Interviewer: An exposed tryptophan sits just before the Cys-Pro-Pro-Cys motif of this target, a thiol-disulfide isomerase/thioredoxin from Sphaerotilaceae.

The target is: MNRRSWIGLSAGVAVVAGGSGWWARQRAATPALQTAAPAAASASGSGAQAPWSLRFDRPEGGTLALADLRGRPLLINFWATWCPPCVKEMPLLDTFARTQAARGQAGWQVIGLAVDGPTPVREFLVKTPVGFPIGLAGFGGTELARQMGNTTGGLPYTVVLGADGQVLHRKLGETNLKELQEWVGAAGAGTTG

The starting 63-residue minibinder is: DYPFKSEDEVEKFKEKAEKRFRDYYAEERRRRGASAAVMRRLERERRAFKRALKGIFRYYYRQ

Predicted structure:
């Protein structure tokens, strides 16, 4: 018997999860595949290469699949609700993400990977919503961050991948808008310089 | 670019992080159950987390 229509149309599951009503409705239909890939760090991505095979549960439901972000520059921010400097920088990352989204395909993509559990992340995002996607990396996110160059293990940790997956920037510690805008400018300097 | 200014800040951070890991561990067991696969994953995460904390302390003490 075909159950696809009941699952895909669980409009009743359009219950807001973390304040994103339309995302919550979409998530209920699909994440039955919620293989609970919570240990996404076990994906086959190379340590120095882009981790495109990785997938993370989203706090509101559904999956953040890094393969969908290939082909444009990608800023990955590793953060946690228990990390005071991480939470302090979240609004500025949201501002940066919005300015990049306004640039369309020329803009950078932004994601946050939470080294945390789903409950505290959901509670945080109710109080401090951000427009960029959040993935739940769990505490396995510490190993993923290390594989991406965070050898000391501290937070926040930011890594920027180019459209081809090369690491363009790494930073342990808080970022700021001036620095992020300079990184963007440096990536395009060959044409406007 | 070192995130801590004193040993006291390092210890407070460690205590907070360890408590969050314990809460996370408990929550994951409630959500995912206690199957062998879940427990192996959580134990791998515990080890990676402890390595990360040791790295922070080694860095701080060497400064």
């Amino acid at each position: 018997m075909n159950r696809r229509s009941w699952i895909g149309l669980s409009a009743g599951v359009a219950v807001v999860a973390g304040g994103s009503g339309w995302w919550a409705r979409q998530r209920a239909a699909t994440p039955a595949l919620q293989t609970a890939a919570p240990a996404a760090a076990s994906a086959s991505g190379s340590g120095a290469q882009a981790p495109w095979s990785l997938r993370f549960d989203r706090p509101e439901g559904g999956t953040l699949a890094l393969a969908d972000l290939r082909g444009r520059p990608l800023l990955i921010n590793f953060w946690a609700t228990w990390c005071p400097p991480c939470v302090k920088e979240m609004p500025l990352l949201d501002t940066f993400a919005r300015t990049q989204a306004a640039r369309g395909q020329a803009g950078w993509q932004v994601i946050g990977l939470a080294v945390d559990g789903p409950t505290p992340v959901r509670e945080f995002l109710v109080k401090t919503p951000v427009g960029f996607p959040i993935g739940l990396a769990g505490f396995g996110g510490t190993e993923l961050a290390r594989q991406m160059g965070n050898t000391t293990g501290g937070l926040p940790y930011t890594v920027v991948l180019g459209a081809d997956g090369q690491v363009l920037h790494r930073k342990l510690g808080e970022t700021n808008l001036k620095e992020l805008q300079e990184w963007v400018g440096a990536a395009g300097a060959g044409t406007t310089g | 670019d070192y995130p801590f200014k004193s040993e006291d800040e390092v210890e407070k951070f460690k205590e907070k992080a360890e408590k969050r890991f314990r809460d996370y561990y408990a929550e994951e067991r409630r959500r995912r159950g206690a199957s062998a696969a879940v427990m192996r994953r959580l134990e791998r995460e515990r080890r990676a987390f402890k390595r990360a904390l040791k790295g922070i302390f080694r860095y701080y003490y060497r400064q």

How do they meet?

Designer: All structures and binding changes here are computed, not measured. The binder's first helix lays Phe13, Lys16, Ala17 and Arg20 against that tryptophan, Trp82, while both helices contact the target's Phe139. Residues numbered above 63 are always the target's, and I'll flag its lower-numbered ones.

Interviewer: What does F21Y+R32Y+R41Q do?

Designer: Predicted affinity is about unchanged. Tyr21 in helix 1 meets Phe139 as phenylalanine did, while Tyr32 and Gln41 at most graze the target. Arg20 loses its salt bridge to Asp116, but Ile56 reaches Trp82. The starting design remains the current lead.

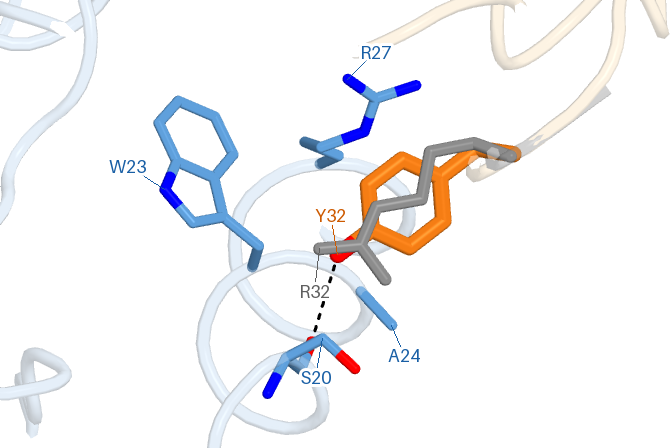
R32Y near target Ser20 and Arg27, with the old binder overlaid on the new pose; old side chains are gray, new ones orange and target residues blue. In every panel, a dashed line is a polar contact in that particular model; the description keeps to bonds found in a majority of the models.

Interviewer: And F13T+R20L+E27Q, all in helix 1?

Designer: The calculation has no real preference. Thr13 trades Trp82 for Pro84, Leu20 gives up arginine's polar bonds while touching Trp82 and Pro120, and Gln27 loses the hydrogen bond to Thr119. New contacts from helix 2 may compensate.

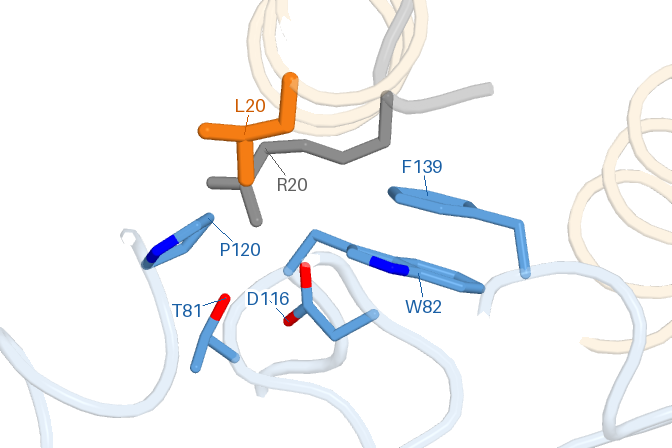
R20L beside Thr81, Trp82, Asp116 and Pro120.

Interviewer: What about R20K+Y24L+R31M?

Designer: That is a large predicted loss, with no reliable placement of the binder. It alters Arg20's links to Thr81 and Asp116, Tyr24's cover over Gly117, Gly138 and Phe139, and Arg31's contact with Pro118. Any of these could be responsible.

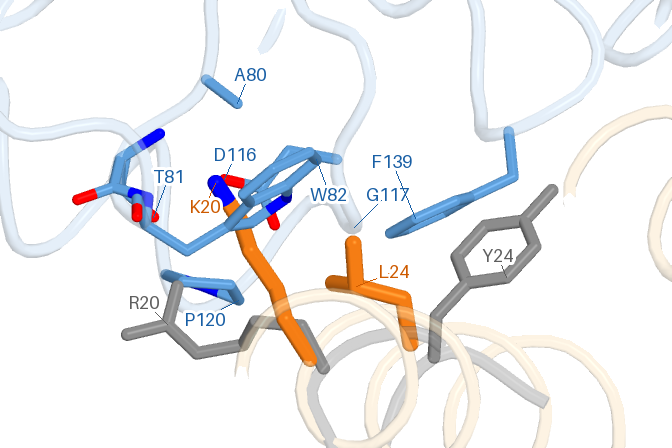
R20K+Y24L overlaid on the earlier pose, near Trp82, Asp116 and Phe139.

Interviewer: How does F13M+F49L+Y60H fare?

Designer: It is expected to enhance affinity and becomes the current lead. Met13 reaches Pro84 as well as Trp82. In helix 2, Leu49 touches both Trp82 and Phe139, where phenylalanine met only Phe139, and His60 makes no lasting contact. Flexible aliphatic chains may fit around the tryptophan better, though the mutations share the credit.

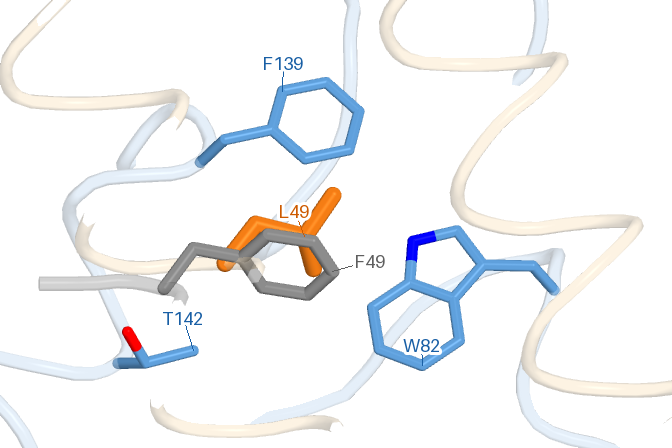
F49L with Trp82, Phe139 and Thr142.

Interviewer: What comes of R20Q+F21A+R51S?

Designer: It comes out level in the prediction, so the lead stands. Gln20 hydrogen-bonds to Thr81 and Asp116, whereas arginine in this lead bonds only to Thr81. Ala21 still touches Phe139, and Tyr25 joins it, perhaps making up for the missing ring. Ser51 drops a faint contact with Glu143.

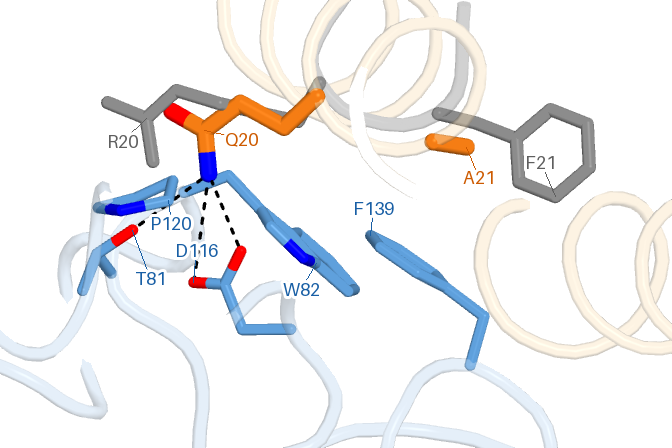
R20Q+F21A near Thr81, Asp116 and Phe139.

Interviewer: And Y24L+E27K?

Designer: This is predicted to diminish binding sharply, and the binder finds no dependable position. Tyr24 lay against Phe139, while Glu27 only brushed Thr119. Both variants with Leu24 fare very poorly, which suggests a ring matters there, although the charge reversal could contribute.

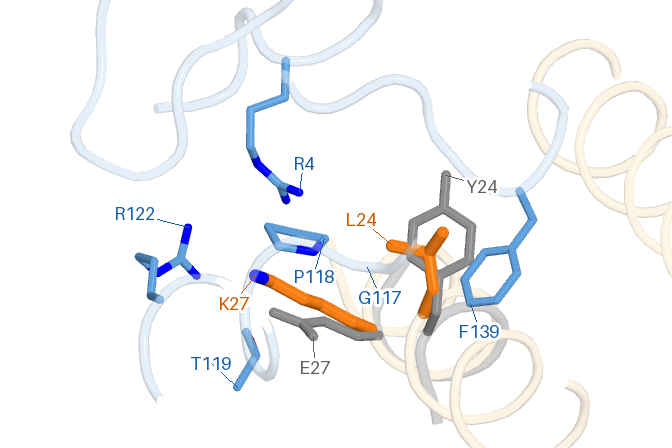
Y24L+E27K overlaid on the earlier pose, near Gly117, Thr119 and Phe139.

Interviewer: Where does M13W+R20N+R32T land?

Designer: It comes out ahead in the prediction and is carried forward. Trp13 extends methionine's contacts to Cys83 and Pro85 and hydrogen-bonds to the backbone of Trp82. Asn20 keeps the bond to Thr81 and adds one to Asp116, plausibly because an amide can both donate and accept. Thr32 has no stable partner.

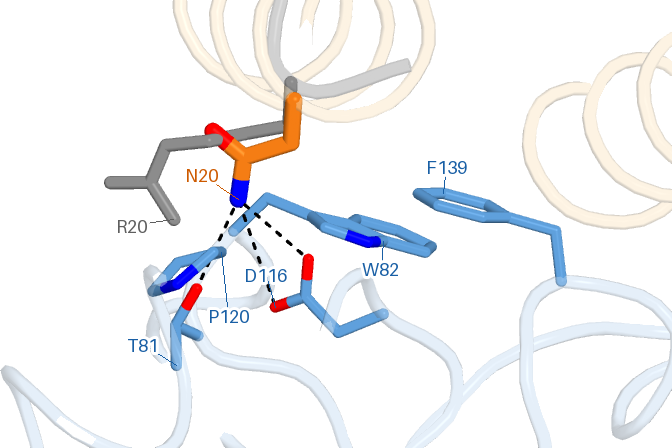
R20N with Thr81, Trp82, Asp116 and Pro120.

Interviewer: What happens with N20F+A48N+I56Y?

Designer: The calculation strongly disfavors it and gives no trustworthy complex. Phenylalanine cannot make Asn20's hydrogen bonds, but Leu20 lacked them too in a tolerated variant, so bulk is a likelier problem. In helix 2, tyrosine might crowd Ile56's place by Trp82 and Gly154, and Asn48 might disturb the backbone bond to Thr142.

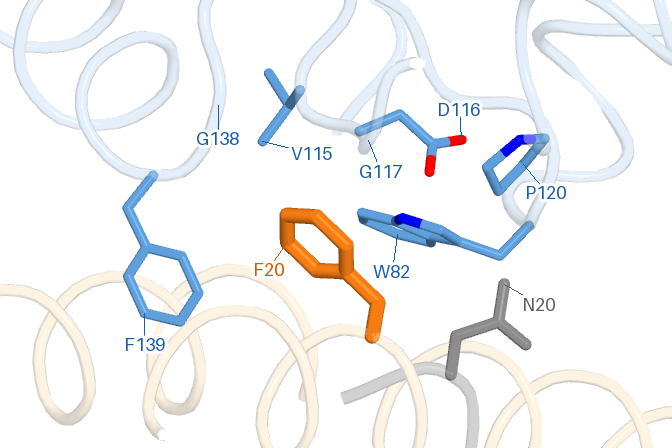
N20F among Trp82, Asp116, Pro120 and Phe139.

Interviewer: How about N20R+D23R+Y59H?

Designer: It is expected to reduce affinity. Arg20 keeps nonpolar contacts but bonds to neither Thr81 nor Asp116, and Arg23 engages nothing consistently. Near the end of helix 2, Tyr59 lay along Leu172 and Gly173, bonding to the Leu172 backbone; His59 moves to Thr152. The lost hydrogen bonds may explain the result.

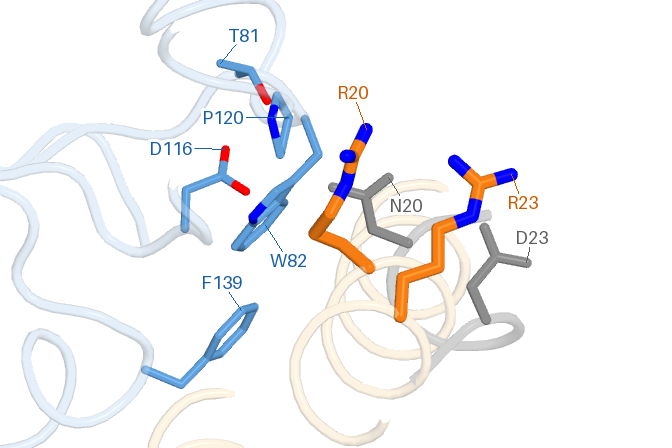
N20R+D23R near Thr81, Trp82 and Asp116.

Interviewer: And R41F+A48D, both in helix 2?

Designer: That pair comes out behind in the prediction. Position 41 has no lasting contact either way. Asp48 loses alanine's backbone hydrogen bond to Thr142 and puts a negative charge near Glu143, a possible source of repulsion.

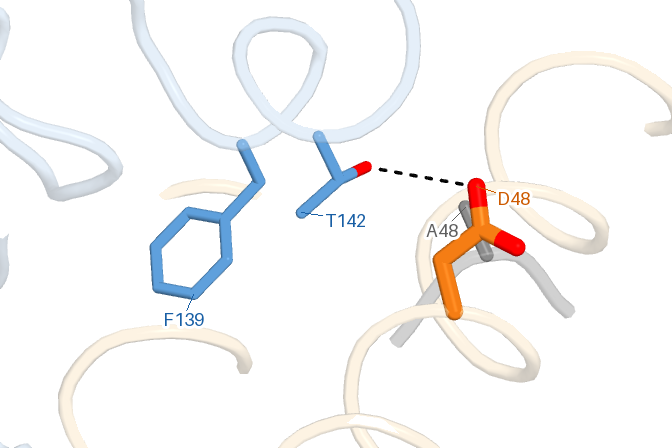
A48D with Phe139 and Thr142.

Interviewer: What is the verdict on W13Y+A17S+E28Y?

Designer: A steep predicted loss, with the binding position left uncertain. Trp13 spanned Trp82 through Pro85, Ala17 rested on Trp82, and Glu28 had no regular partner. New hydroxyls might suit this largely nonpolar patch poorly, but that is only an inference.

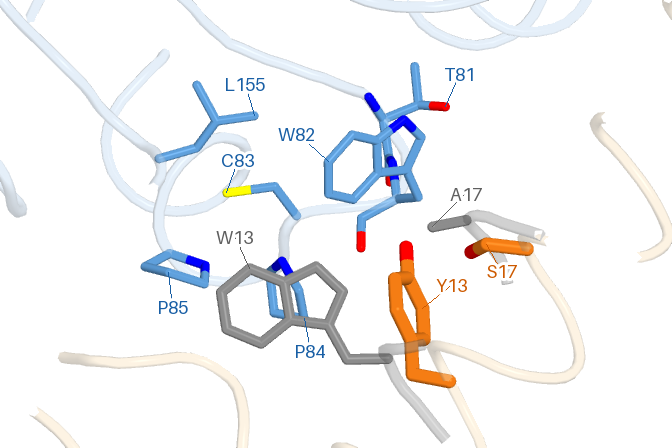
W13Y+A17S overlaid on the earlier pose, beside Trp82, Pro84 and Pro85.

Interviewer: What does P3F+A17G bring?

Designer: A predicted gain, making it the current lead. In the binder's opening loop, Phe3 gives up proline's contact with Pro85, but Tyr2 now settles against Pro84, Pro85 and Lys88. Gly17 only skims Trp82, and Trp13 lets go of Cys83 and Pro85. The benefit may come from the repositioned loop.

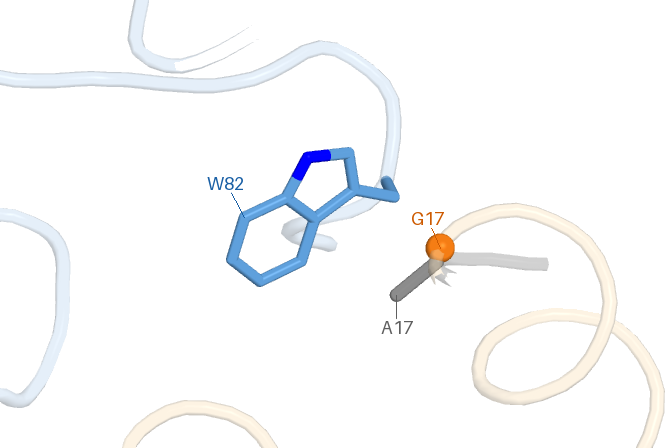
A17G next to Trp82.

Interviewer: And W13L+Y24F?

Designer: It is disfavored by the calculation. Leu13 keeps Trp82 but loses Pro84. Phe24 still covers Phe139, yet without a hydroxyl it lacks tyrosine's hydrogen bond to that residue's backbone. Either loss could matter, and new contacts from Ile56 and Tyr59 apparently do not offset them.

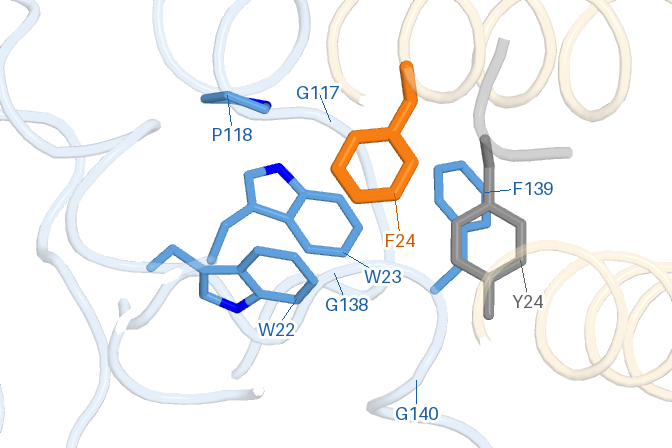
Y24F near Gly117, Pro118 and Phe139.

Interviewer: How does W13M+T32Y+L53I compare?

Designer: It is predicted to boost binding and takes over as the current lead. Met13 keeps tryptophan's contacts with Trp82 and Pro84, Ile53 in helix 2 meets Trp82 as leucine did, and Tyr32 just grazes the target's Ala14. Those contacts explain little. The binder also shifts, letting Lys16 bond to the Thr81 backbone and Ile56 reach Gly154, which may help.

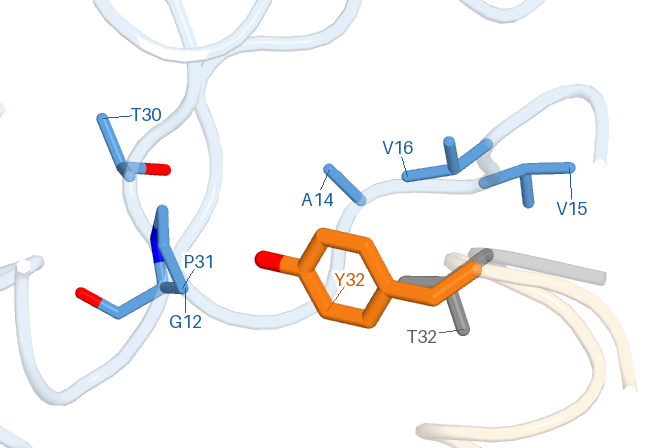
T32Y near target Ala14, with the old binder overlaid on the new pose.

Interviewer: What about Y2N+A48D+Y59H?

Designer: Expected affinity hardly moves, and the lead stays. Asn2 loses Tyr2's contacts, but Phe3 takes over at Pro84, Pro85 and Lys88. His59 preserves tyrosine's interactions with Leu172 and Gly173 this time. Asp48 rests against Thr142 and again lies near Glu143, so that like-charge pairing is tolerable in some settings.

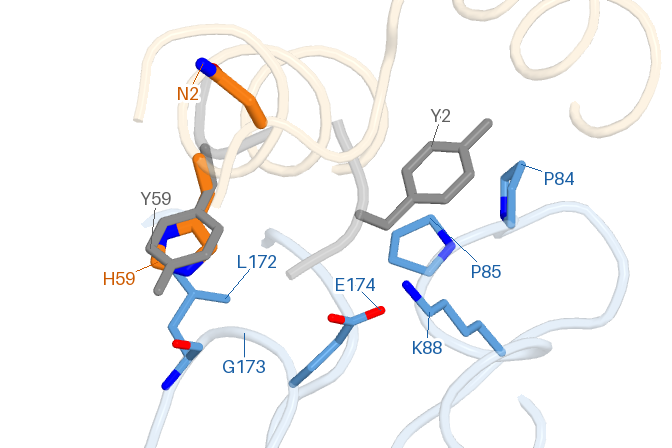
Y59H+Y2N with Pro84, Pro85, Lys88, Leu172 and Gly173.

Interviewer: And E27F+E45R+I56R?

Designer: It falls far behind in the prediction, with no credible docking arrangement. Glu27 had no persistent contact, but Glu45 in helix 2 touched Phe139 and bonded to the Gly140 backbone. Ile56 nestled among Trp82, Cys83, Pro85, Gly154 and Leu155, where burying an arginine's charge would probably be costly.

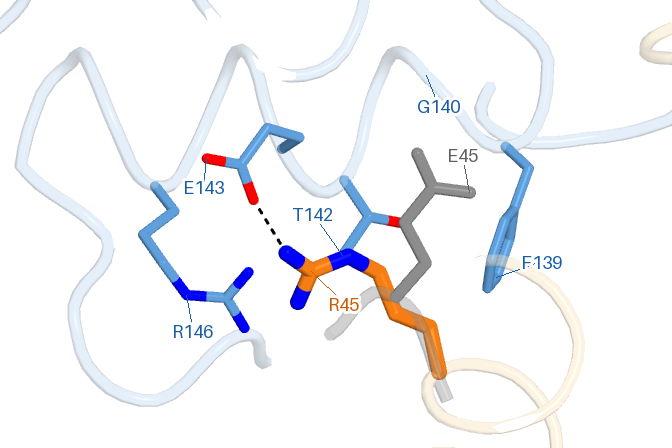
E45R near Phe139, Gly140 and Arg146.

Interviewer: Which design is best overall?

Designer: The lead formed by W13M+T32Y+L53I, whose predicted affinity is far above the start and whose modelled interface is confident. Altogether it carries P3F+F13M+A17G+R20N+R32Y+F49L+L53I+Y60H.

Its sequence is: DYFFKSEDEVEKMKEKGEKNFRDYYAEERRRYGASAAVMRRLERERRALKRAIKGIFRYHYRQ

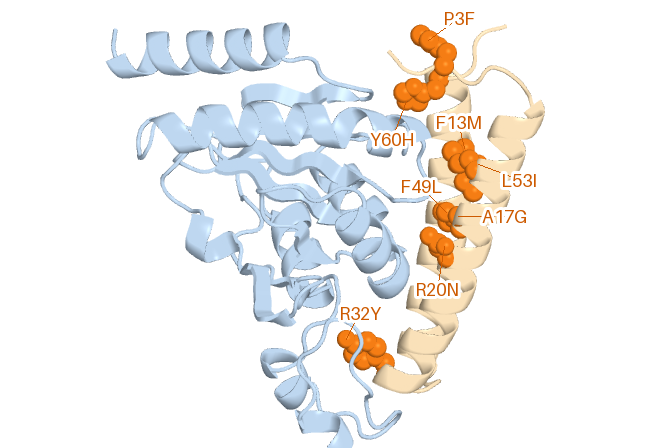
The final complex, with the target pale blue, the binder pale orange and side chains that differ from the start as orange spheres.

Interviewer: So what does this target want from a binder?

Designer: The predictions favor a nonpolar collar around Trp82: methionine or tryptophan at binder position 13, reaching Pro84 too, and aliphatic chains at 49, 53 and 56. They favor a small amide at 20 for Thr81 and Asp116, and tyrosine at 24 with Glu45 around Phe139. At the edges, an aromatic residue at 2 or 3 covers Pro84 and Pro85, while a hydrogen-bonding ring at 59 meets Leu172.

The calculation disfavors variants with leucine at 24, phenylalanine at 20, tyrosine or arginine at 56, arginine at 45, or Tyr13 with Ser17. Each came with other mutations, so these are cautions rather than isolated effects.